The starting design is a 120-residue nanobody that sits across a set of strands and neighbouring loops on its target, a DUF4178 domain-containing protein from Synechococcales. Nothing here was measured in an experiment: the structures and the effects on binding are all computed predictions.

Target sequence: MPQQRTLFNLQVGDVVQHLSRDWIVENTLVFDQEGFQWQEYYLRDGAEGVWLVVVDDDRIELSWMHQVPPEEVSVLFPLRDELVYQGIRYRLAEKGIANYRKTSRGSQQGGPCRFYDYAAPFDRVLSVEIYSASELLADSGEIEMCVGVRITPEALTLLPGDGRSVYS

Starting nanobody: QVQLVESGGGLVQAGGSLRLSCAASGFTFSNYEMNWFRRAPGKEREFVAAISPSGSGTFYTDSVQGRFTISRDHAKNTVSLQMNSLRPEDTAVYYCAADNVSNPSRYDYWGQGTRVTVSA

Here is the predicted structure of the unmutated complex.
Amino acid sequence: MPQQRTLFNLQVGDVVQHLSRDWIVENTLVFDQEGFQWQEYYLRDGAEGVWLVVVDDDRIELSWMHQVPPEEVSVLFPLRDELVYQGIRYRLAEKGIANYRKTSRGSQQGGPCRFYDYAAPFDRVLSVEIYSASELLADSGEIEMCVGVRITPEALTLLPGDGRSVYS
Amino acid sequence: QVQLVESGGGLVQAGGSLRLSCAASGFTFSNYEMNWFRRAPGKEREFVAAISPSGSGTFYTDSVQGRFTISRDHAKNTVSLQMNSLRPEDTAVYYCAADNVSNPSRYDYWGQGTRVTVSA
């Protein structure tokens, strides 16, 4: 029987239709903060990538986000209660430590993530995610900054992949 | 009244170890993310390590990853930082901080700090 896709069971290779475009799921991430879970999907259309963030907190909250260079905002630790990005003032709404599990084509990995979620008027969102280096201490930590907007589930159509590698 | 009291600082040679401790009182310890920050002379305070309220999640700044270990003891209301393979760059005053995860606007409580000096 074909398995219906939901916002909570998208897999690598599935398709998300949004903005009159087809976006292929390249990575799936599940985050766990003290037992509270949410999901992030990295979606790709050719060379362009975006993040779909899915949170079920009393209601489904979706964010459509794109990565931006962290140096375009002053990221000093501890992060401030307010950040300004491209003239927009964002206020801190949530922060913490989550453990994540990332699934890519042919691999899985996980670890801790320190996160800061900011909001601004008109459904604007900004996230800062800081990932641990490995236990071997080879490199500096990775900082991922994303900006975007909240969207509704009705803006998306979800299609399962064909069960075969897209790149084979 | 809320108190965070750090201890365990001192002078140590490079390559050595120290264990810092922070005793917490006056708040519901298990509801708080506990943090270590440090400030070197003439520099701004920087993040070192954090541990989630349950202890299930830890996070470290890159320069200490694999050398420092944060832990907490809910029975004793303490958070600790085991610092191994110390370097002169780790010389700083180390501060314990508590952050209520239900109110993320800022760190709620800070200790007075404990001095760590790492000689070459």

Residues are numbered sequentially along each chain, not by an antibody scheme. In CDR2, Ser52, Pro53, Ser54 and Ser56 gather around target Glu34, while Phe59 lies on a broad patch around target Cys113. Binder Glu33 forms a salt bridge with target Arg114, which also hydrogen-bonds to binder Asn35 and Tyr107. In CDR3, Asp99 pairs with target Lys95 and Pro104 rests on target Ala93. Framework residues Phe37, Phe47 and Asp62 add further contacts. Each step modifies the parent, meaning the best design so far.

The first swap, S52T, replaces a serine that hydrogen-bonds to target Glu34. Predicted affinity is lower, and the variant has no reliable placement on the target. Threonine keeps the hydroxyl, so its extra methyl group may crowd the site or turn that hydroxyl away.

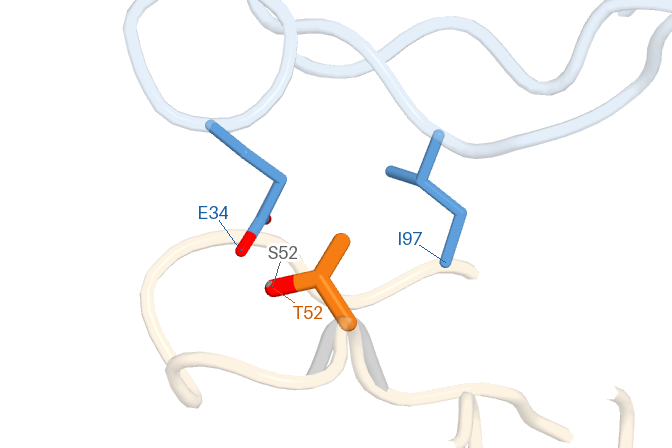
S52T is overlaid on the parent's pose near target Glu34 and Ile97, with the old side chain gray, the new one orange and target residues blue. These views use one predicted model apiece and draw its polar contacts as dashes; the text follows the consensus of the predictions, so the two can differ.

Next, F59Y is paired with P104I. Phe59 lies against target Ile97, Pro112 to Arg114 and Ile130 to Ser132, and Pro104 against target Ala93. The pair comes out behind in the prediction, with its docking uncertain. Burying a tyrosine hydroxyl could be costly, but the CDR3 swap could equally be responsible.

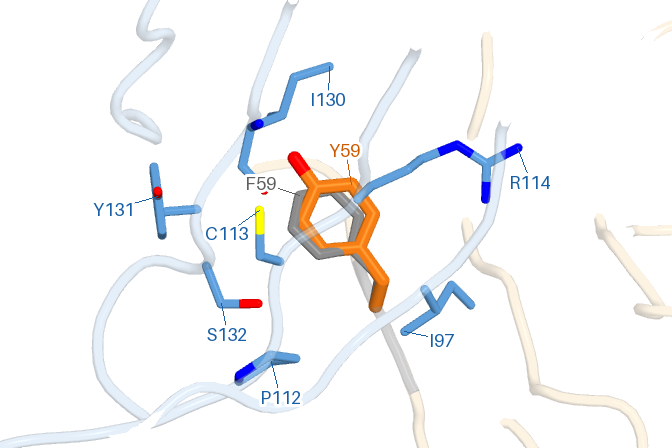
F59Y is laid onto the parent's pose among target residues including Ile97, Pro112, Arg114 and Tyr131.

P53R puts arginine in place of the proline resting against target Glu34. On this parent, the swap is predicted to be harmful. Arginine beside a glutamate looks attractive, but there is no dependable pose to show a salt bridge or explain the loss.

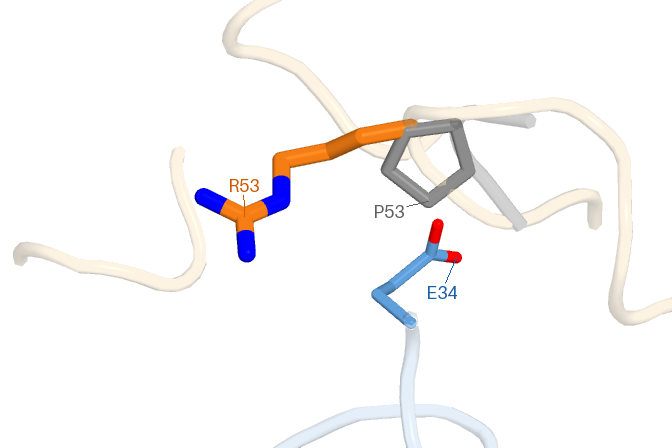
P53R is shown beside target Glu34.

T58R and F59P change adjacent CDR2 residues: Thr58 grazes target Ile97 and Pro112, while Phe59 covers its broad patch. The result is a poorer predicted binder whose position is unresolved. Proline removes both the aromatic ring and a backbone NH, a plausible cost, though the arginine's share is unknown.

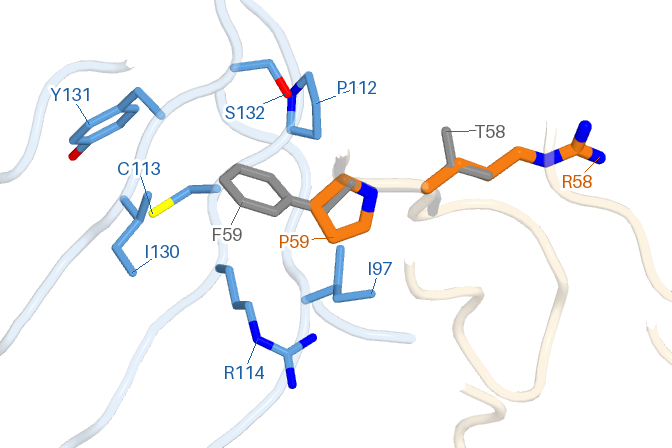
T58R and F59P are superimposed on the parent's pose near target Ile97, Pro112, Cys113 and Arg114.

The next step combines S54D and S105R. Ser54 hydrogen-bonds to target Glu34 through both backbone and side chain, and Ser105 only brushes target Asp81. The modelled interface deteriorates, leaving no trustworthy contacts to read. Repulsion between the new aspartate and target Glu34 is a reasonable suspect, but neither swap is isolated.

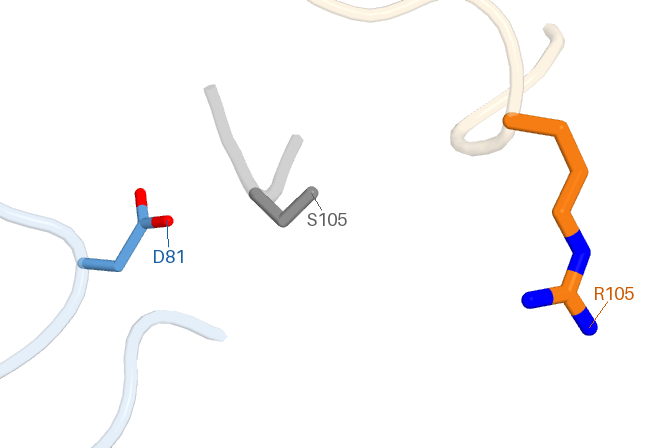
S105R is placed on the parent's pose next to target Asp81.

S52H and P104E replace the serine bonded to target Glu34 and the proline on target Ala93. Together they lower predicted affinity, and no clear binding mode emerges. As with threonine, binder position 52 may lack room for more than serine, although the new glutamate clouds that reading.

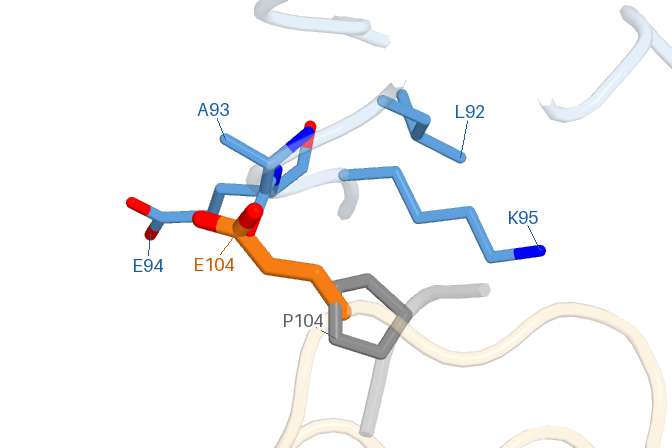
P104E is overlaid on the parent's pose along target Leu92, Ala93, Glu94 and Lys95.

E33D shortens the binder glutamate that lies on target Ile97 and pairs with target Arg114, while P53A removes the ring beside target Glu34. This variant falls behind in the prediction and cannot be placed with assurance. Aspartate may not reach as well despite keeping the charge, or alanine may loosen CDR2.

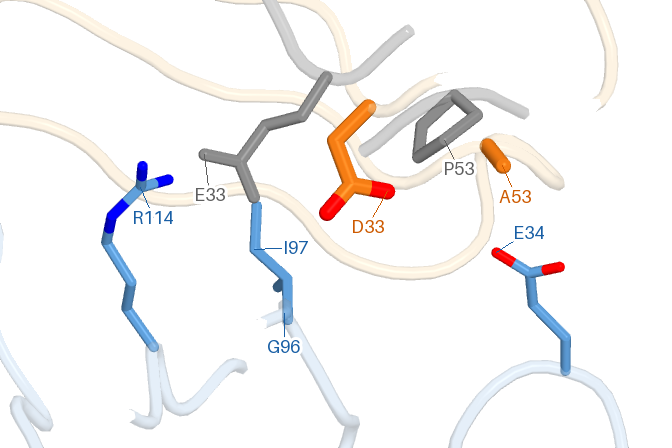
E33D and P53A appear with target Glu34, Gly96, Ile97 and Arg114.

F59W enlarges the ring that sits among target Ile97, Pro112, Arg114 and their neighbours. It makes a poorer predicted binder, with an uncertain pose. Taken with the tyrosine and proline variants, this single swap suggests that the patch suits the size and nonpolar character of phenylalanine.

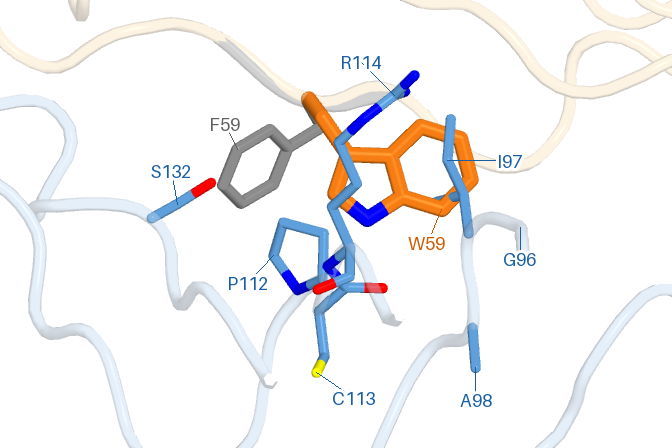
F59W is laid onto the parent's pose with target residues including Ile97, Pro112, Arg114 and Ser132.

In CDR3, D99P replaces the aspartate that lies against target Lys95 and forms a salt bridge with it. Predicted affinity drops, and the complex is poorly defined. The lost charge pair is a likely cause, perhaps compounded by proline constraining the base of the loop.

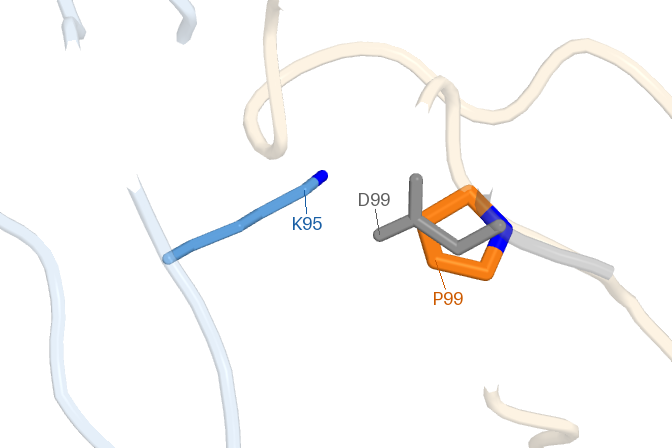
D99P is superimposed on the parent's pose beside target Lys95.

E33Y comes with S105N. Binder Glu33 contacts target Ile97 and Arg114, whereas Ser105 just reaches target Asp81. The combination is predicted to be harmful and yields no settled arrangement. Both variants at binder position 33 fit a preference for glutamate, but each carries a second swap.

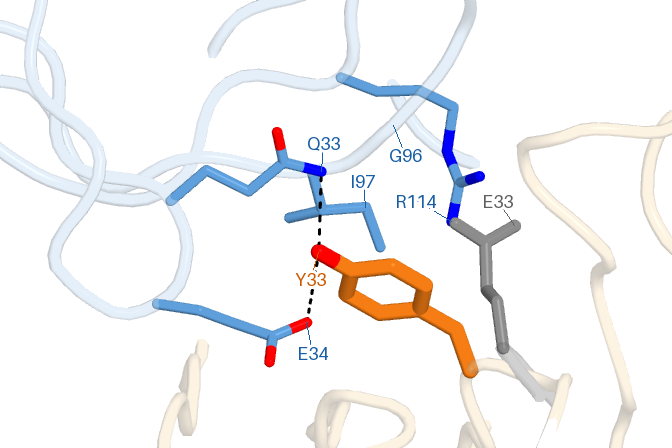
E33Y is shown with target Gln33, Glu34, Gly96, Ile97 and Arg114.

P53R and P104Q replace the prolines that lean on target Glu34 and Ala93, respectively. The design comes out behind in the prediction, with contacts too uncertain to interpret. Because P53R alone also trails this parent, little can be inferred about the glutamine.

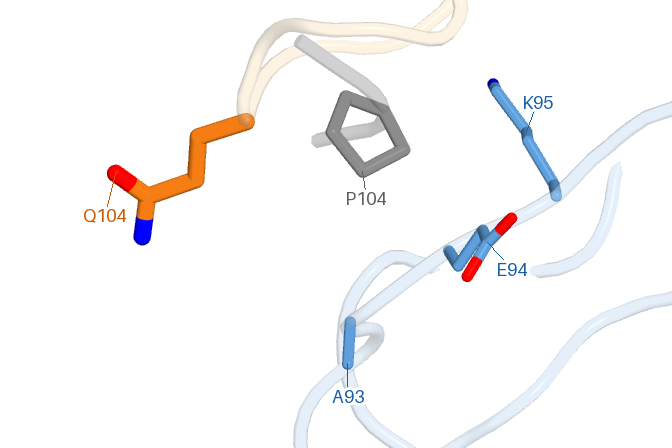
P104Q is set onto the parent's pose near target Ala93, Glu94 and Lys95.

V101P and R106L both alter CDR3. Val101 has no consistent contact with the target, and Arg106 only skims target Asp81 and Lys95. Predicted affinity is much higher, and this design becomes the parent.

Leu106 nestles against target Leu79, Arg80, Leu92, Lys95 and Tyr116, and its backbone hydrogen-bonds to target Asp81. Pro101 makes only glancing contact with target Gln33 and Lys95. Elsewhere in the loop, the backbones of Asn100 and Asn103 gain hydrogen bonds to target Lys95, while Pro104 leaves target Ala93. Leucine probably suits a site lined by leucines, an aromatic ring and the aliphatic stems of basic residues, whose charges could repel arginine. Proline may help by shaping the loop, so the credit belongs to the pair.

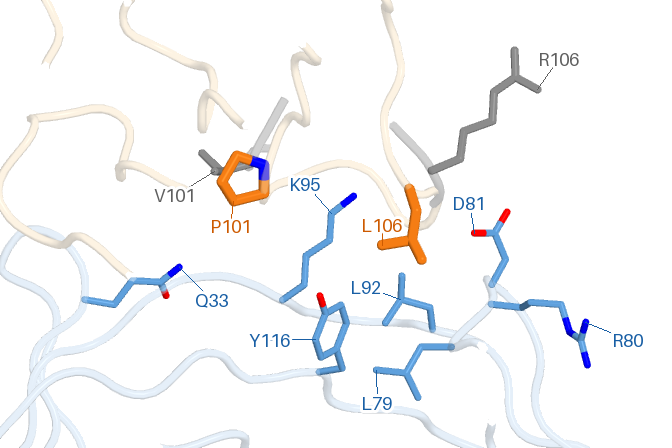
V101P and R106L appear with target Gln33, Leu79, Arg80, Asp81, Leu92, Lys95 and Tyr116.

From this parent come P104A and L106P. Pro104 now lightly touches target Asp81 and Leu92, and Leu106 occupies the site around target Leu79 and Tyr116. The modelled interface deteriorates. Ala104 stays peripheral, and Pro106 merely grazes target Leu79, Asp81 and Lys95. Hydrogen bonds from binder Asn100 to target Lys95 and from binder Asp62 to target Gly141 also disappear. Proline lacks leucine's reach and backbone NH, which plausibly explains the thinner contacts, though alanine may contribute.

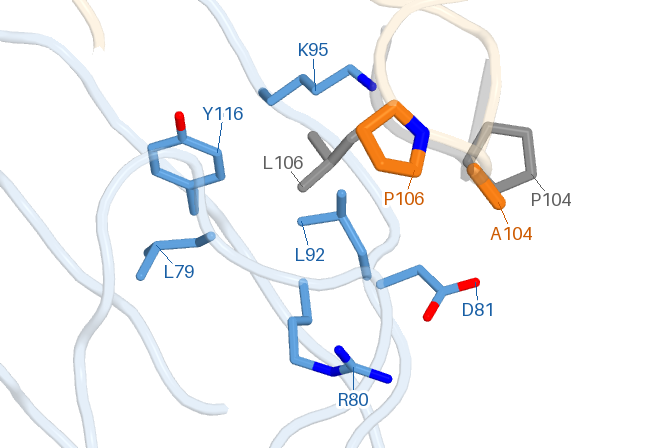
P104A and L106P are shown among target Leu79, Arg80, Asp81, Leu92, Lys95 and Tyr116.

P104L changes only the proline at the fringe of target Asp81 and Leu92. The variant is a far poorer predicted binder, with no credible pose. Such faint contacts do not account for so large a loss. A bulkier side chain may disturb the way CDR3 sits.

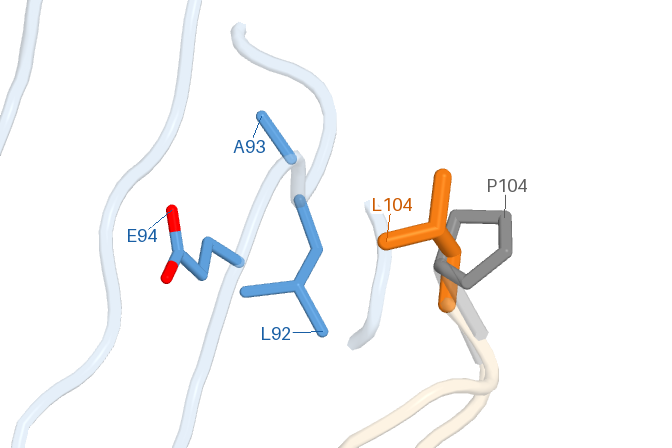
P104L is shown beside target Leu92, Ala93 and Glu94.

P104S changes the same lightly engaged proline, and S105N replaces a serine whose backbone hydrogen-bonds to target Lys95 in this parent. The pair is predicted to be harmless, finishing about level, and is not carried forward. Ser104 keeps the faint contacts, Asn105 keeps the backbone bond, and binder Asn103 adds a hydrogen bond to target Lys95 without evident net benefit. Proline thus seems dispensable at position 104, at least with a small replacement and this neighbour.

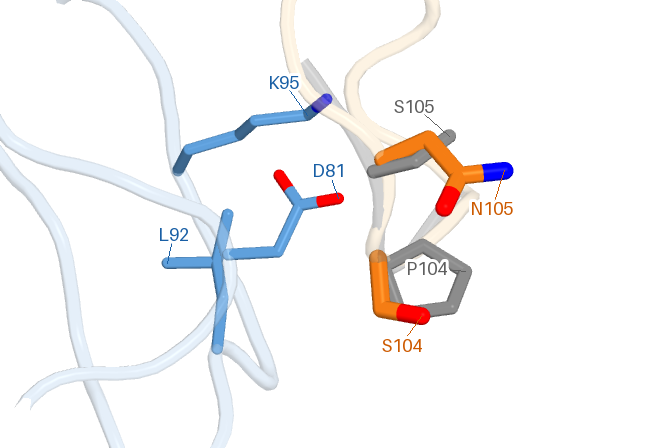
P104S and S105N appear with target Asp81, Leu92 and Lys95.

Back in CDR2, P53R is combined with S56N. In this parent Pro53 only brushes target Glu34, while Ser56 hydrogen-bonds to it. The pair comes out ahead in the prediction, and both swaps join the parent.

Arg53 makes slight contact with target Gln33 and Glu34, and Asn56 has no persistent partner. Binder Glu33 gains contact with target Gly96 and a hydrogen bond to the backbone of target Ile97, while binder Asp62 loses its bond to target Gly141. The swapped residues' own contacts do not explain the gain, which may reflect a small shift in seating. Since P53R is unfavorable on the starting design, its effect may depend on the altered CDR3 or on Asn56, or the asparagine may supply the benefit.

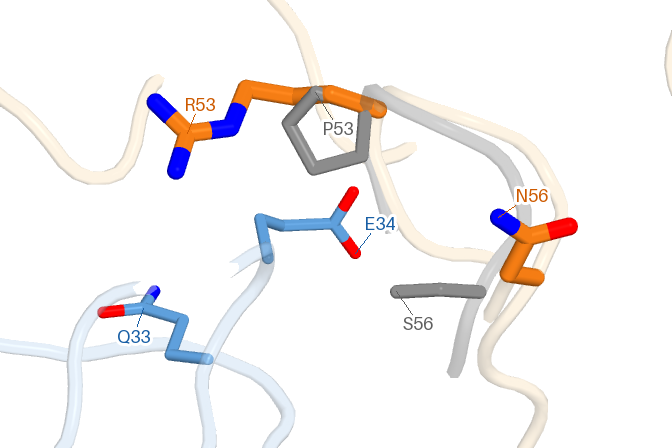
P53R and S56N are shown next to target Gln33 and Glu34.

S105G strips the side chain from the serine whose backbone bonds to target Lys95. Predicted affinity is far lower, and the binder's placement becomes unreliable. Glycine could in principle make the same bond, and asparagine preserves it, so added flexibility in CDR3 is the likelier problem.

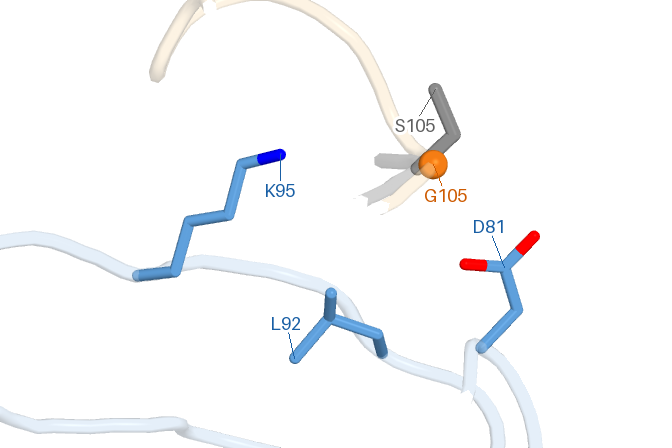
S105G is shown with target Asp81, Leu92 and Lys95.

G57I adds a branched hydrophobic side chain where the binder's glycine scarcely meets target Ile97. The swap is predicted to be helpful and is kept. Ile57 lies against target Ile97, Ala98 and Asn99, and binder Ser52 now also presses against target Glu34. The isoleucine probably covers strand surface that glycine leaves open.

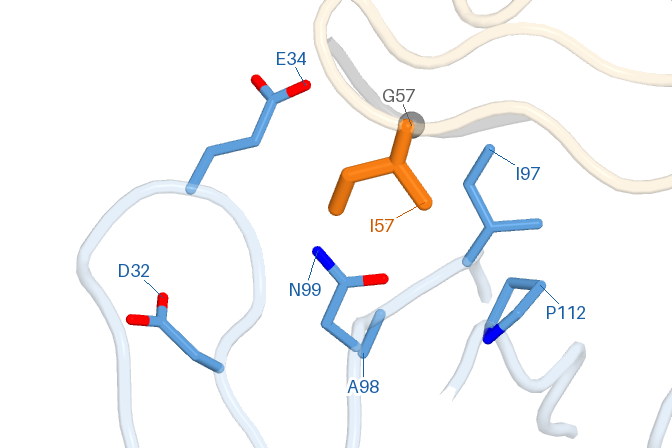
G57I appears with target residues including Glu34, Ile97, Ala98, Asn99 and Pro112.

The best design overall carries P53R, S56N, G57I, V101P and R106L. It is a far better predicted binder than the starting nanobody, and its interface is modelled with confidence.

Final nanobody: QVQLVESGGGLVQAGGSLRLSCAASGFTFSNYEMNWFRRAPGKEREFVAAISRSGNITFYTDSVQGRFTISRDHAKNTVSLQMNSLRPEDTAVYYCAADNPSNPSLYDYWGQGTRVTVSA

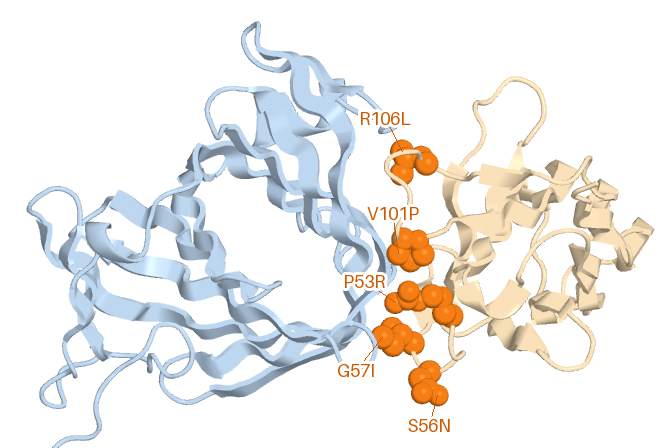
The whole final complex shows the target in pale blue and the binder in pale orange, with side chains that differ from the start as orange spheres.

For this target, the predictions favor a CDR3 organized around target Lys95, with an acidic side chain at binder position 99 and backbone hydrogen bonds from positions 100, 103 and 105. They favor leucine at 106, introduced together with Pro101, to fill the site around target Leu79, Leu92 and Tyr116. Next to it, binder Tyr107 hydrogen-bonds to target Arg114 and Tyr116.

In CDR2, they favor nonpolar cover for the target's strands, from isoleucine at 57 and phenylalanine at 59, along with small hydrogen-bonding serines at 52 and 54 facing target Glu34. In the final model, binder Arg53 also forms a salt bridge with that glutamate. Binder Glu33 appears worth keeping, and ends up bonded to the backbone of target Ile97.

The predictions argue against threonine at binder position 52, tryptophan at 59, proline at 99 and, most strongly, leucine at 104 or glycine at 105. Paired swaps also cast doubt on an acid at 54 and proline at 59 or 106. Positions 104 and 105 deserve particular care, because predicted binding can fall sharply there even though their side chains do little at the interface.